The target is a C-type lectin domain-containing protein from Caenorhabditis.

Target sequence: MISQLILVSLLISLASSNSCLPPASHIDGSCFTFIDTPMSFWEANSYCEYHSNNAWSYLALVEGKDQSAWLAKISATRFTPHKLYWIGVYRPSVIDNFRTILNRYLTFQYFAHINPSMNYAVGRTSDGKWETRPEEERLPFVCSYKPSEQTTPSS

Starting minibinder: QMISPRHQRFLKRYLDREFPRIVARVGPSDAAALDRAFTALIRRSARRFSREFGISEAELMAAFRQEYYKFIYRNPELR

Predicted starting complex, target first:
């Protein structure tokens, strides 16, 4: 009886480490939320950090073509009539390499076009490929987190 | 290329001190004046600490804009 309660508690804990908290959608190993209120790039990232159901959300990390296609498909419906959305990719200046919003090297890049004077990445609702836009443009956006990288509360 | 954790902590403490000083000086009710004052501080500070730490001004501007929007989100009466 007591050992069965411990086992059930352990199974619940394991299951929750790989699931998304509502209203996030699970897409290919990550949890995504779609915010149709247009914001500038850094404003959007702060929204992700403070308005998600967890403290680890940020502008979306897009890690492959499958995620990109799913994000574009959902965004095309939810962001109408907008055709672009912020993702968590930028460069500090035109001479810098693009990096994730967490300031890590990109493991996946999907740029159709890079405007030489624009430093902030957007996905296209049509195909999920990327372009660059100026920071101050107000666009809808996608937030993400990885459920497998969530930490337990310390206190 | 990226700002070291030691410099990040120093710069965060610097802004945690300076942003409230701007609110006290300008007052909380004029959002446009506050935005101009925060922007001027951020640009001035990026130039200063670029010289002092050898960090690119662009890197500092990106970090400072991120901290600015965090500050505004924690203080919604200033928007």
């Amino acid at each position: 009886m007591i050992s069965q309660l411990i086992l059930v508690s352990l199974l619940i804990s394991l299951a929750s480490s790989n699931s998304c908290l509502p209203p996030a959608s699970h897409i290919d190993g990550s949890c995504f939320t779609f915010i149709d209120t247009p914001m500038s790039f850094w404003e959007a990232n702060s929204y992700c950090e403070y308005h998600s159901n967890n403290a680890w959300s940020y502008l979306a990390l897009v890690e492959g073509k499958d995620q990109s296609a799913w994000l574009a498909k959902i965004s095309a419906t939810r962001f109408t009539p907008h055709k672009l959305y912020w993702i968590g990719v930028y460069r500090p200046s035109v001479i810098d390499n693009f990096r994730t919003i967490l300031n890590r090297y990109l493991t996946f890049q999907y740029f159709a076009h890079i405007n030489p004077s624009m430093n902030y990445a957007v996905g296209r609702t049509s195909d999920g490929k990327w372009e660059t836009r100026p920071e101050e443009e107000r666009l809808p956006f996608v937030c993400s987190y990885k459920p497998s990288e969530q930490t337990t509360p310390s206190s | 290329q990226m700002i070291s954790p030691r410099h990040q902590r120093f710069l965060k403490r610097y802004l945690d001190r300076e942003f409230p000083r701007i609110v006290a000086r300008v007052g909380p009710s004029d959002a446009a004046a506050l935005d101009r004052a925060f922007t001027a501080l951020i640009r001035r500070s990026a130039r200063r600490f670029s010289r002092e730490f050898g960090i690119s001004e662009a890197e500092l501007m990106a970090a400072f804009r991120q901290e600015y929007y965090k500050f505004i989100y924690r203080n919604p009466e200033l928007r």

All structures and binding outcomes here are computed predictions, not measurements.

The first mutant carries Q66R in the binder's third helix, and the modelled interaction gets much stronger. Gln66 only rests against the target's Trp42. Arginine keeps that contact, forms a salt bridge with the target's Glu49 and donates a hydrogen bond to the backbone of Ile101. Its length and charged tip probably let it reach partners that glutamine cannot. This mutant becomes the parent, the best design so far, on which further swaps are made.

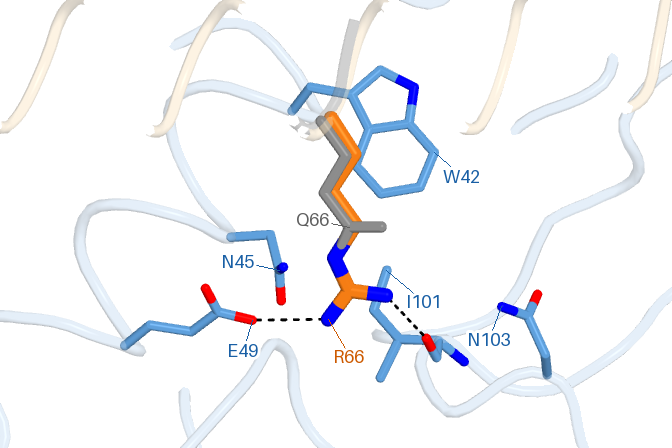
Q66R near the target's Trp42, Glu49 and Ile101, with the old side chain gray, the new one orange and target residues blue. Only one of the repeated predictions is pictured each time, with dashes for its possible hydrogen bonds; the description keeps to bonds found in a majority of the models.

With R65K, one position earlier, the modelled interaction weakens sharply. Arg65 lies against the target's Trp42 and pairs with Glu135. Lysine retains the charge, but the mutant cannot be placed on the target with confidence, so there are no new contacts to explain the drop. The parent keeps Arg65.

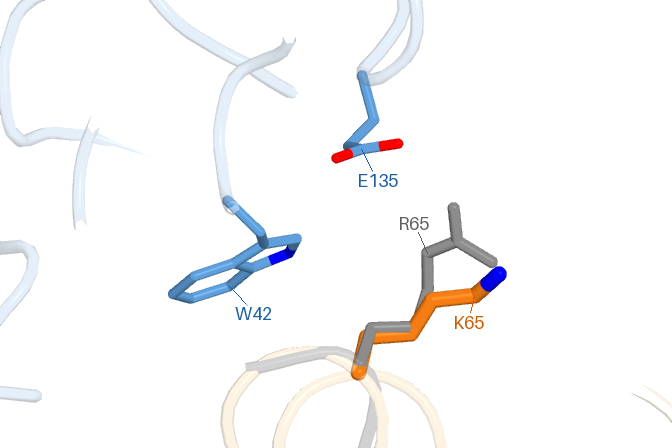
R65K overlaid on the parent's pose, beside the target's Trp42 and Glu135.

A58V + R66A makes the modelled interaction far weaker and leaves the binding mode uncertain. In the parent, Ala58 touches the target's Pro92, where a branched valine may be too bulky. Alanine at 66 is too short to reach Glu49 or Ile101 as arginine does. Either swap could be responsible, and both are dropped.

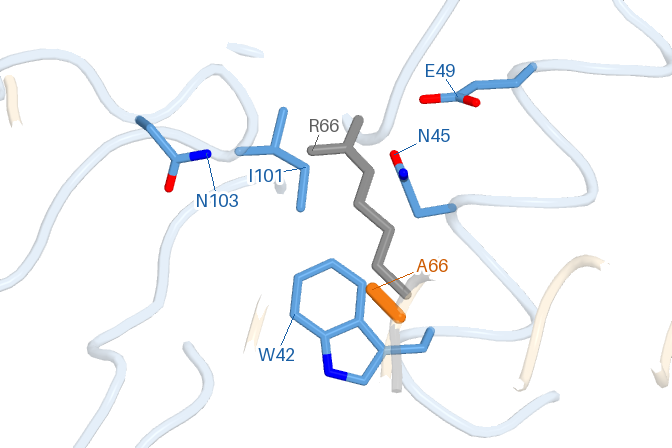
R66A with the target's Trp42, Glu49 and Ile101.

Next is E59M + Y73R, which also greatly weakens the modelled interaction. Methionine cannot reproduce the salt bridge from Glu59 to the target's Arg99, and arginine replaces a ring that lies against the target's Ser46, Tyr50 and His51. No reliable pose emerges, and the two losses cannot be separated. The parent stands.

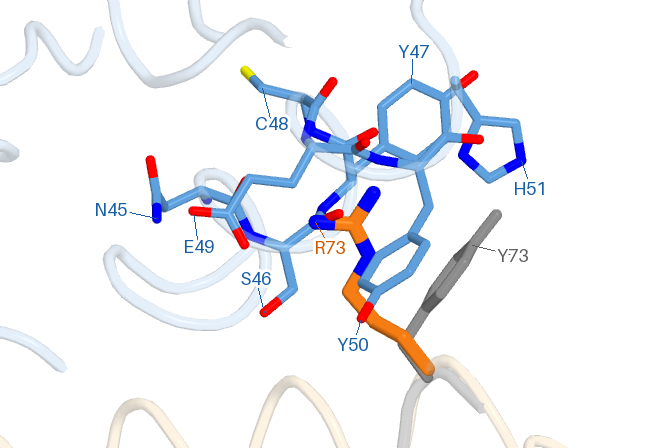
Y73R overlaid on the parent's pose, near the target's Ser46, Tyr47, Tyr50 and His51.

K70R strengthens the modelled interaction. Lys70 touches the target's Tyr50 and makes a backbone hydrogen bond with Ser46. Arginine keeps the hydrogen bond and trades the Tyr50 contact for a salt bridge with Glu49. That pairing appears to be worth the trade, even though the binder's Arg74 also loses a hydrogen bond to Tyr50. This is the new parent, and in it Arg66 lies against Trp42 and Ile101, leaving Glu49 to Arg70.

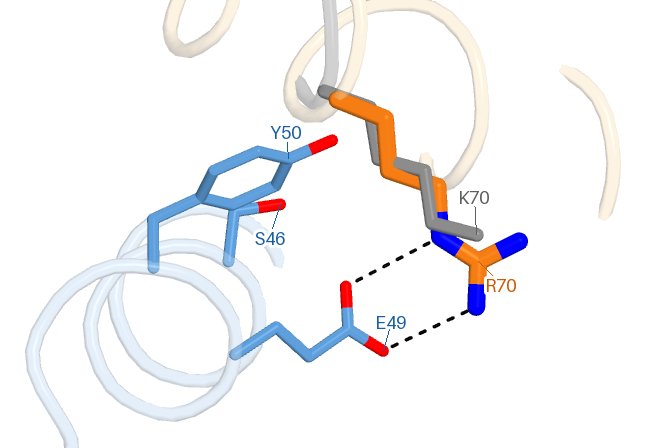
K70R among the target's Ser46, Glu49 and Tyr50.

The modelled interaction gets weaker with A62N + R66Q. Ala62 touches only the target's Pro92, whereas asparagine hydrogen-bonds to Trp42 and Tyr120 and reaches Tyr90. However, glutamine at 66 gives up both the contact and the hydrogen bond with Ile101, and the binder's Arg65 loses its salt bridge to Glu135. The new bonds seem not to cover these losses, and neither swap is kept.

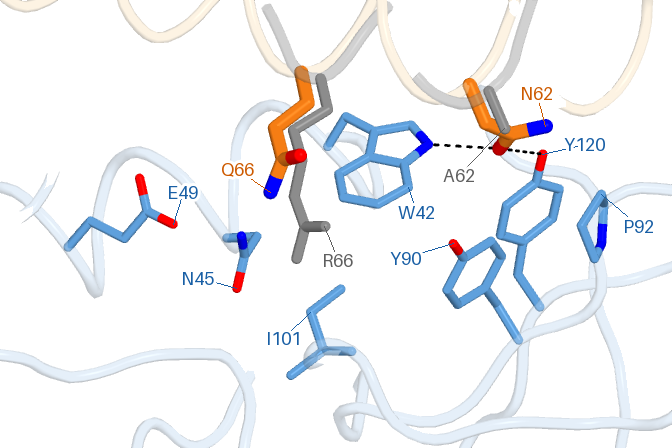
A62N + R66Q, with the target's Trp42, Tyr90, Pro92, Ile101 and Tyr120.

A58I on its own leaves the modelled interaction much weaker, with no dependable placement of the binder. The small methyl group of Ala58 sits against the target's Pro92, and the likely reading is that isoleucine does not fit there. Added hydrophobic bulk helps only where there is room for it. Alanine stays.

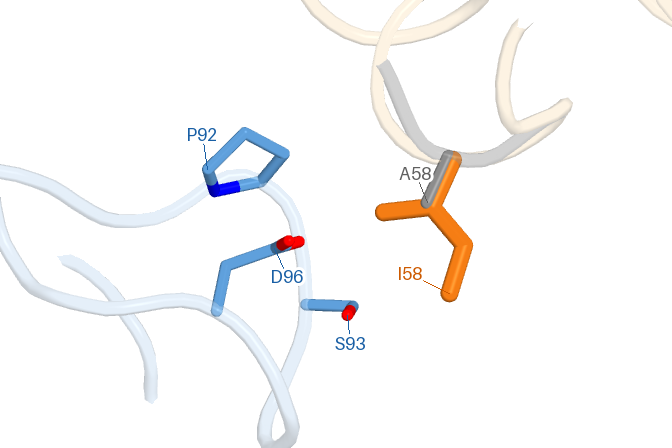
A58I overlaid on the parent's pose, next to the target's Pro92, Ser93 and Asp96.

For A62E, the result is a far weaker modelled interaction. Locally the swap looks productive: glutamate keeps alanine's contact with the target's Pro92, adds Tyr90, and hydrogen-bonds to Trp42 and Tyr120. But the binder's Arg65 again loses Glu135, and Arg70 loses its hydrogen bond with Ser46 while picking up Tyr50. The larger side chain may be disturbing how the helix sits, so a swap has to be judged across the whole interface. It is discarded.

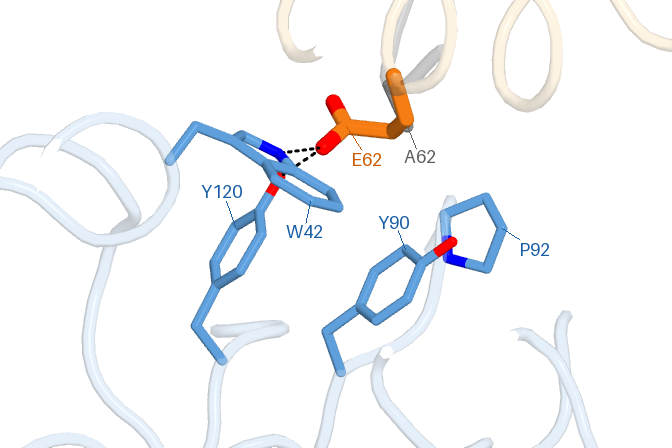
A62E among the target's Trp42, Tyr90, Pro92 and Tyr120.

A62V + R66L weakens the modelled interaction by a large margin. Valine extends alanine's Pro92 contact to the target's Trp42 and Tyr90, while leucine retains Trp42 but loses Ile101. The links from the binder's Arg65 to Glu135 and from Arg70 to Ser46 break as well. Polar, charged and nonpolar replacements at 62 have now all coincided with losing the Glu135 bridge, which suggests a problem of size. The parent is unchanged.

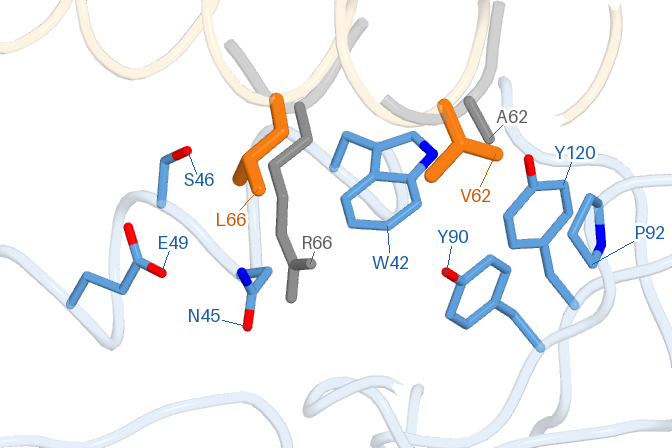
A62V + R66L, with the target's Trp42, Glu49, Tyr90 and Pro92.

With M2F + Y73F, the modelled interaction gets stronger. Met2, in a loop at the binder's N-terminus, touches the target's Arg99 and Asn103, and phenylalanine spreads further, onto Arg104 and Tyr105. At 73, removing the hydroxyl preserves the contacts with the target's Ser46, Tyr47, Tyr50 and His51 and adds Glu43. Both rings cover more of the target, so neither can take sole credit. The pair is carried forward as the parent.

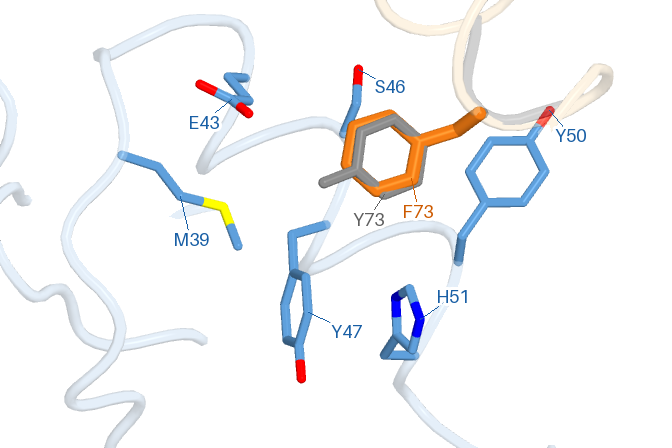
Y73F with the target's Glu43, Ser46, Tyr47, Tyr50 and His51.

H7N + R65K produces a much weaker modelled interaction. Position 7, in the binder's first helix, has no consistent contact with the target as either residue. Yet the binder shifts, and Lys65 holds neither of arginine's partners, Trp42 and Glu135. The binder's Arg66 also leaves Ile101, and Arg74 leaves Tyr50. The contacts do not reveal what triggers the shift, and both swaps are set aside.

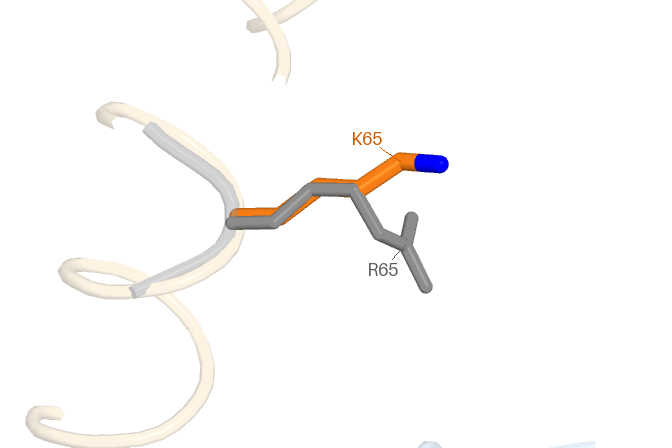
R65K with the old binder overlaid on the new pose, where no target residue is near enough to be drawn.

When R65K is made alone on this parent, the modelled interaction is essentially unchanged. Lysine touches the target's Trp42 and bridges to Glu135, much as arginine does. This implicates H7N, alone or together with lysine, in the previous drop. It also shows that context matters, since the same swap was very costly on an earlier parent. With nothing gained, Arg65 remains.

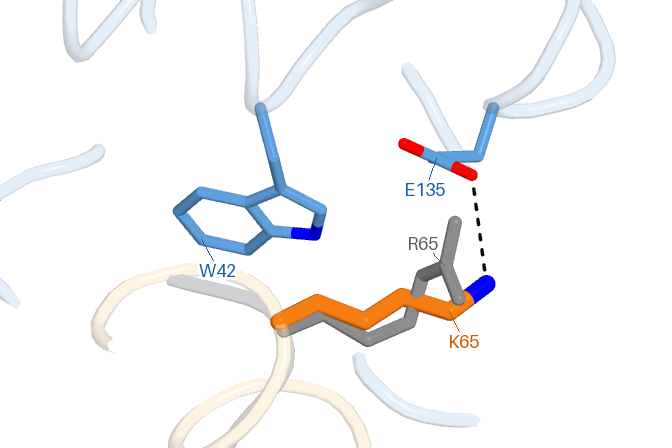
R65K beside the target's Trp42 and Glu135.

F10E + A62E weakens the modelled interaction. Position 10 has no lasting target contact before or after, although a charge there could affect the binder's own fold. Where Ala62 just grazes the target, glutamate again hydrogen-bonds to Trp42 and Tyr120 and presses against Tyr90 and Pro92. Once more the binder's Arg65 parts from Glu135, matching what A62E does alone. Neither swap is retained.

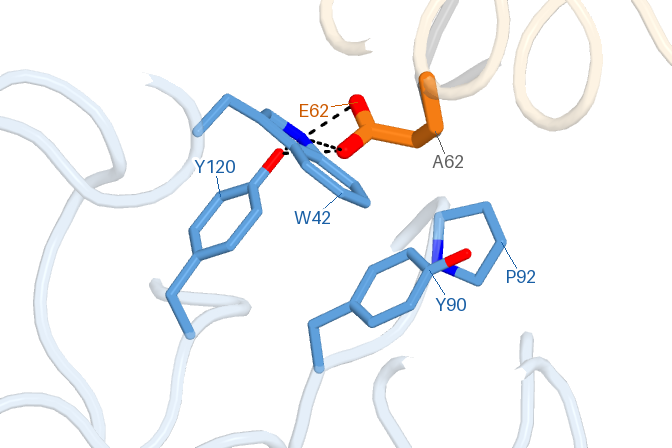
A62E near the target's Trp42, Tyr90, Pro92 and Tyr120.

A large loss in the modelled interaction follows E59D + R66K, although both swaps preserve charge. Asp59, like glutamate, pairs with the target's Arg99 and sits near the similarly charged Asp96. Lys66 keeps Trp42 and gains a salt bridge to Glu49, but gives up Ile101 and its backbone hydrogen bond. The binder's Ala62 also settles against Tyr90. These modest changes do not readily explain so large a drop, and the parent is kept.

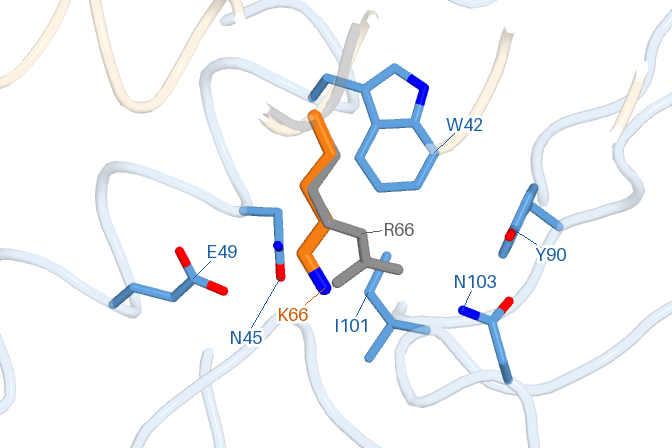
R66K with the target's Trp42, Glu49 and Ile101.

R66K + Y69F leaves the modelled interaction about where it was. Phe69 touches the target's Trp42 and Glu43 just as tyrosine does, so the hydroxyl appears dispensable. Lys66 retains only Trp42, and the binder's Arg65 lies less closely against Glu135. Losing the Ile101 hydrogen bond is therefore tolerable here, which casts suspicion on E59D in the previous pair, unless Y69F is compensating. The parent is not replaced.

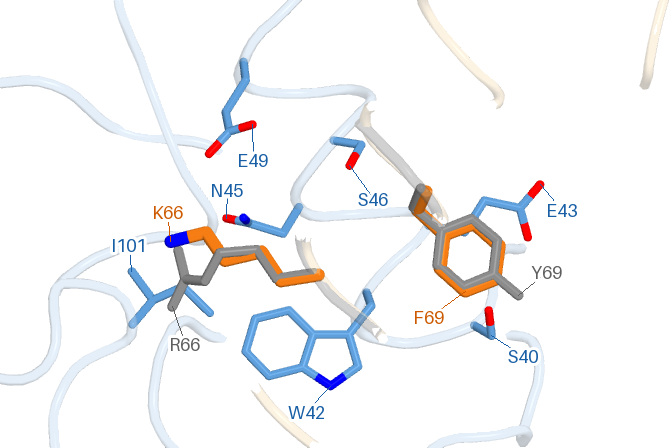
R66K + Y69F, with the target's Trp42, Glu43, Glu49 and Ile101.

Pairing the lysine differently, as R66K + F73N, makes the modelled interaction far weaker and the pose unreliable. Since Lys66 has just been tolerated, asparagine is the likelier cause. A small polar side chain is a poor substitute for a ring that spans the target's helical surface from Glu43 to His51. Both swaps are dropped.

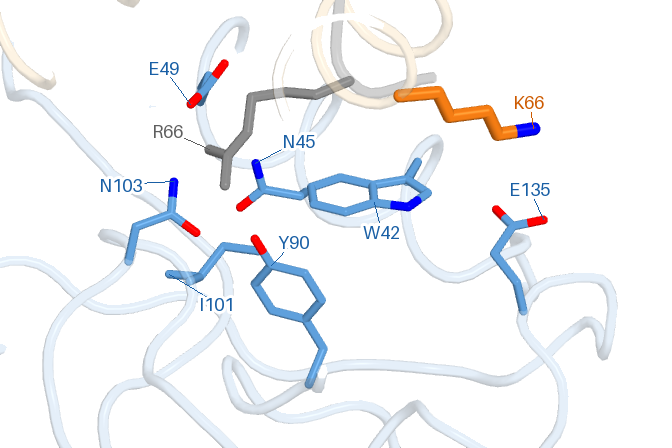
R66K near the target's Trp42, Asn45, Glu49 and Ile101.

The modelled interaction falls steeply with F2M + F73M, and the binder finds no convincing position. The swaps remove one ring from the target's Arg99 to Tyr105 loop and another from the patch around Tyr47 and Tyr50. Earlier parents dock with Met2, so suspicion falls mainly on Met73, which is hydrophobic but lacks a flat aromatic face. Both phenylalanines stay.

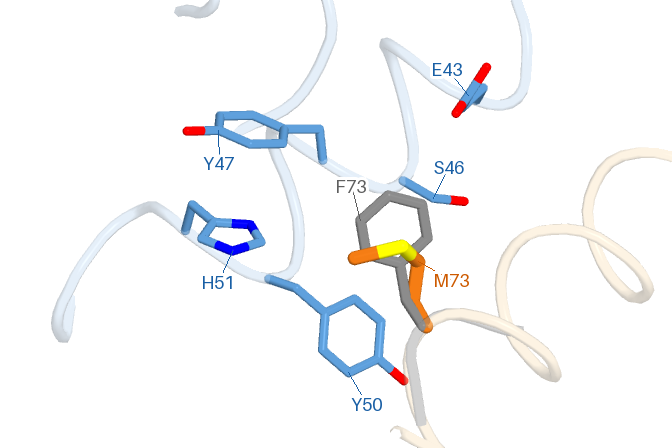
F73M overlaid on the parent's pose, by the target's Glu43, Ser46, Tyr47, Tyr50 and His51.

F2I + R65G gives a much weaker modelled interaction, again without a trustworthy pose. Isoleucine may cover less of the target's Arg99, Asn103, Arg104 and Tyr105 than phenylalanine does. Glycine removes the side chain that engages Trp42 and Glu135, and it also tends to destabilize helices. The blame cannot be divided, and the parent stands.

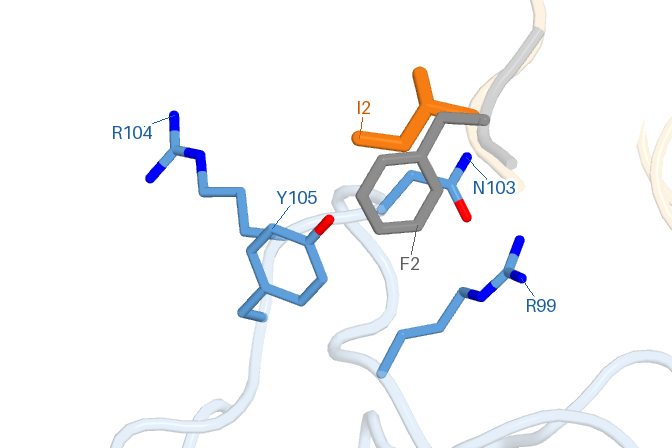
F2I overlaid on the parent's pose, beside the target's Arg99, Asn103, Arg104 and Tyr105.

Under A58W + R66F, the modelled interaction weakens greatly and no clear binding mode remains. Tryptophan brings even more bulk toward the target's Pro92 than the isoleucine tried earlier, while phenylalanine cannot donate arginine's hydrogen bond to Ile101. Crowding at 58 is plausible, though this pair does not isolate it. Neither swap is adopted.

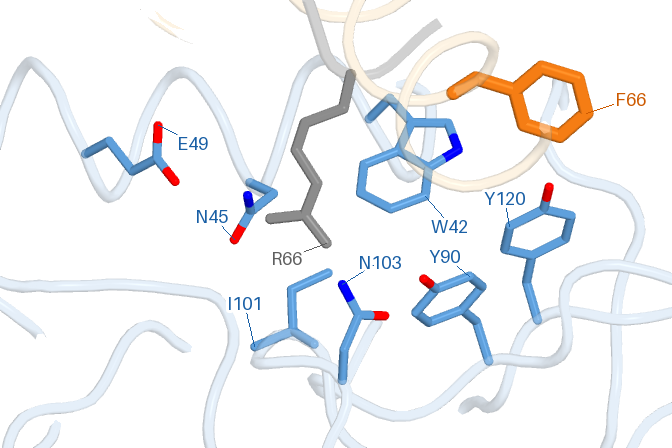
R66F with the target's Trp42, Glu49, Tyr90 and Ile101.

The best design overall is the start plus M2F + Q66R + K70R + Y73F. Its modelled interaction is much stronger than the starting binder's, and its interface is predicted with confidence.

Final sequence: QFISPRHQRFLKRYLDREFPRIVARVGPSDAAALDRAFTALIRRSARRFSREFGISEAELMAAFRREYYRFIFRNPELR

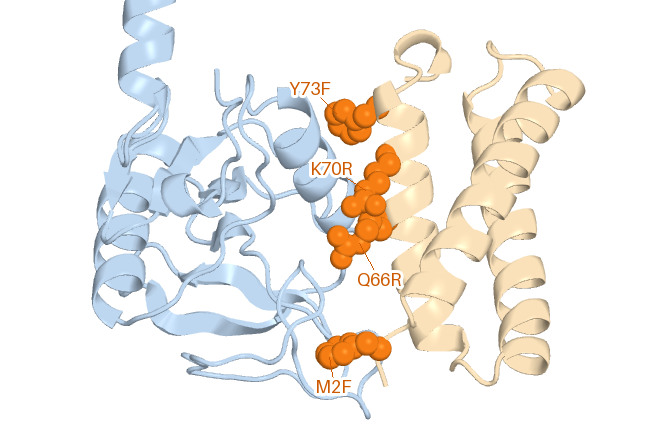
The final complex, with the target pale blue, the binder pale orange and the side chains that differ from the start as orange spheres.

The predictions favor a binder whose third helix presents long, positively charged side chains at 65, 66 and 70. Arg65 pairs with the target's Glu135, Arg66 reaches the Ile101 backbone, both lie against Trp42, and Arg70 pairs with Glu49. Lysine is tolerated at 65 or 66 in some settings but brings no gain. Aromatic rings suit the other main contacts: tyrosine or phenylalanine at 69 against Trp42 and Glu43, phenylalanine at 73 by Tyr47, Tyr50 and His51, and phenylalanine at 2 on the Arg99 to Tyr105 loop. The binder's Glu59 is best left paired with Arg99, with Arg74 resting on Tyr50.

The predictions also favor keeping alanine at 58 and 62, facing the target's Pro92. The changes to avoid are added bulk at those two positions, a non-aromatic residue at 73, and loss of the positive charge at 65 or 66, although the last two were tested only alongside other swaps, apart from the comparison with the original Gln66.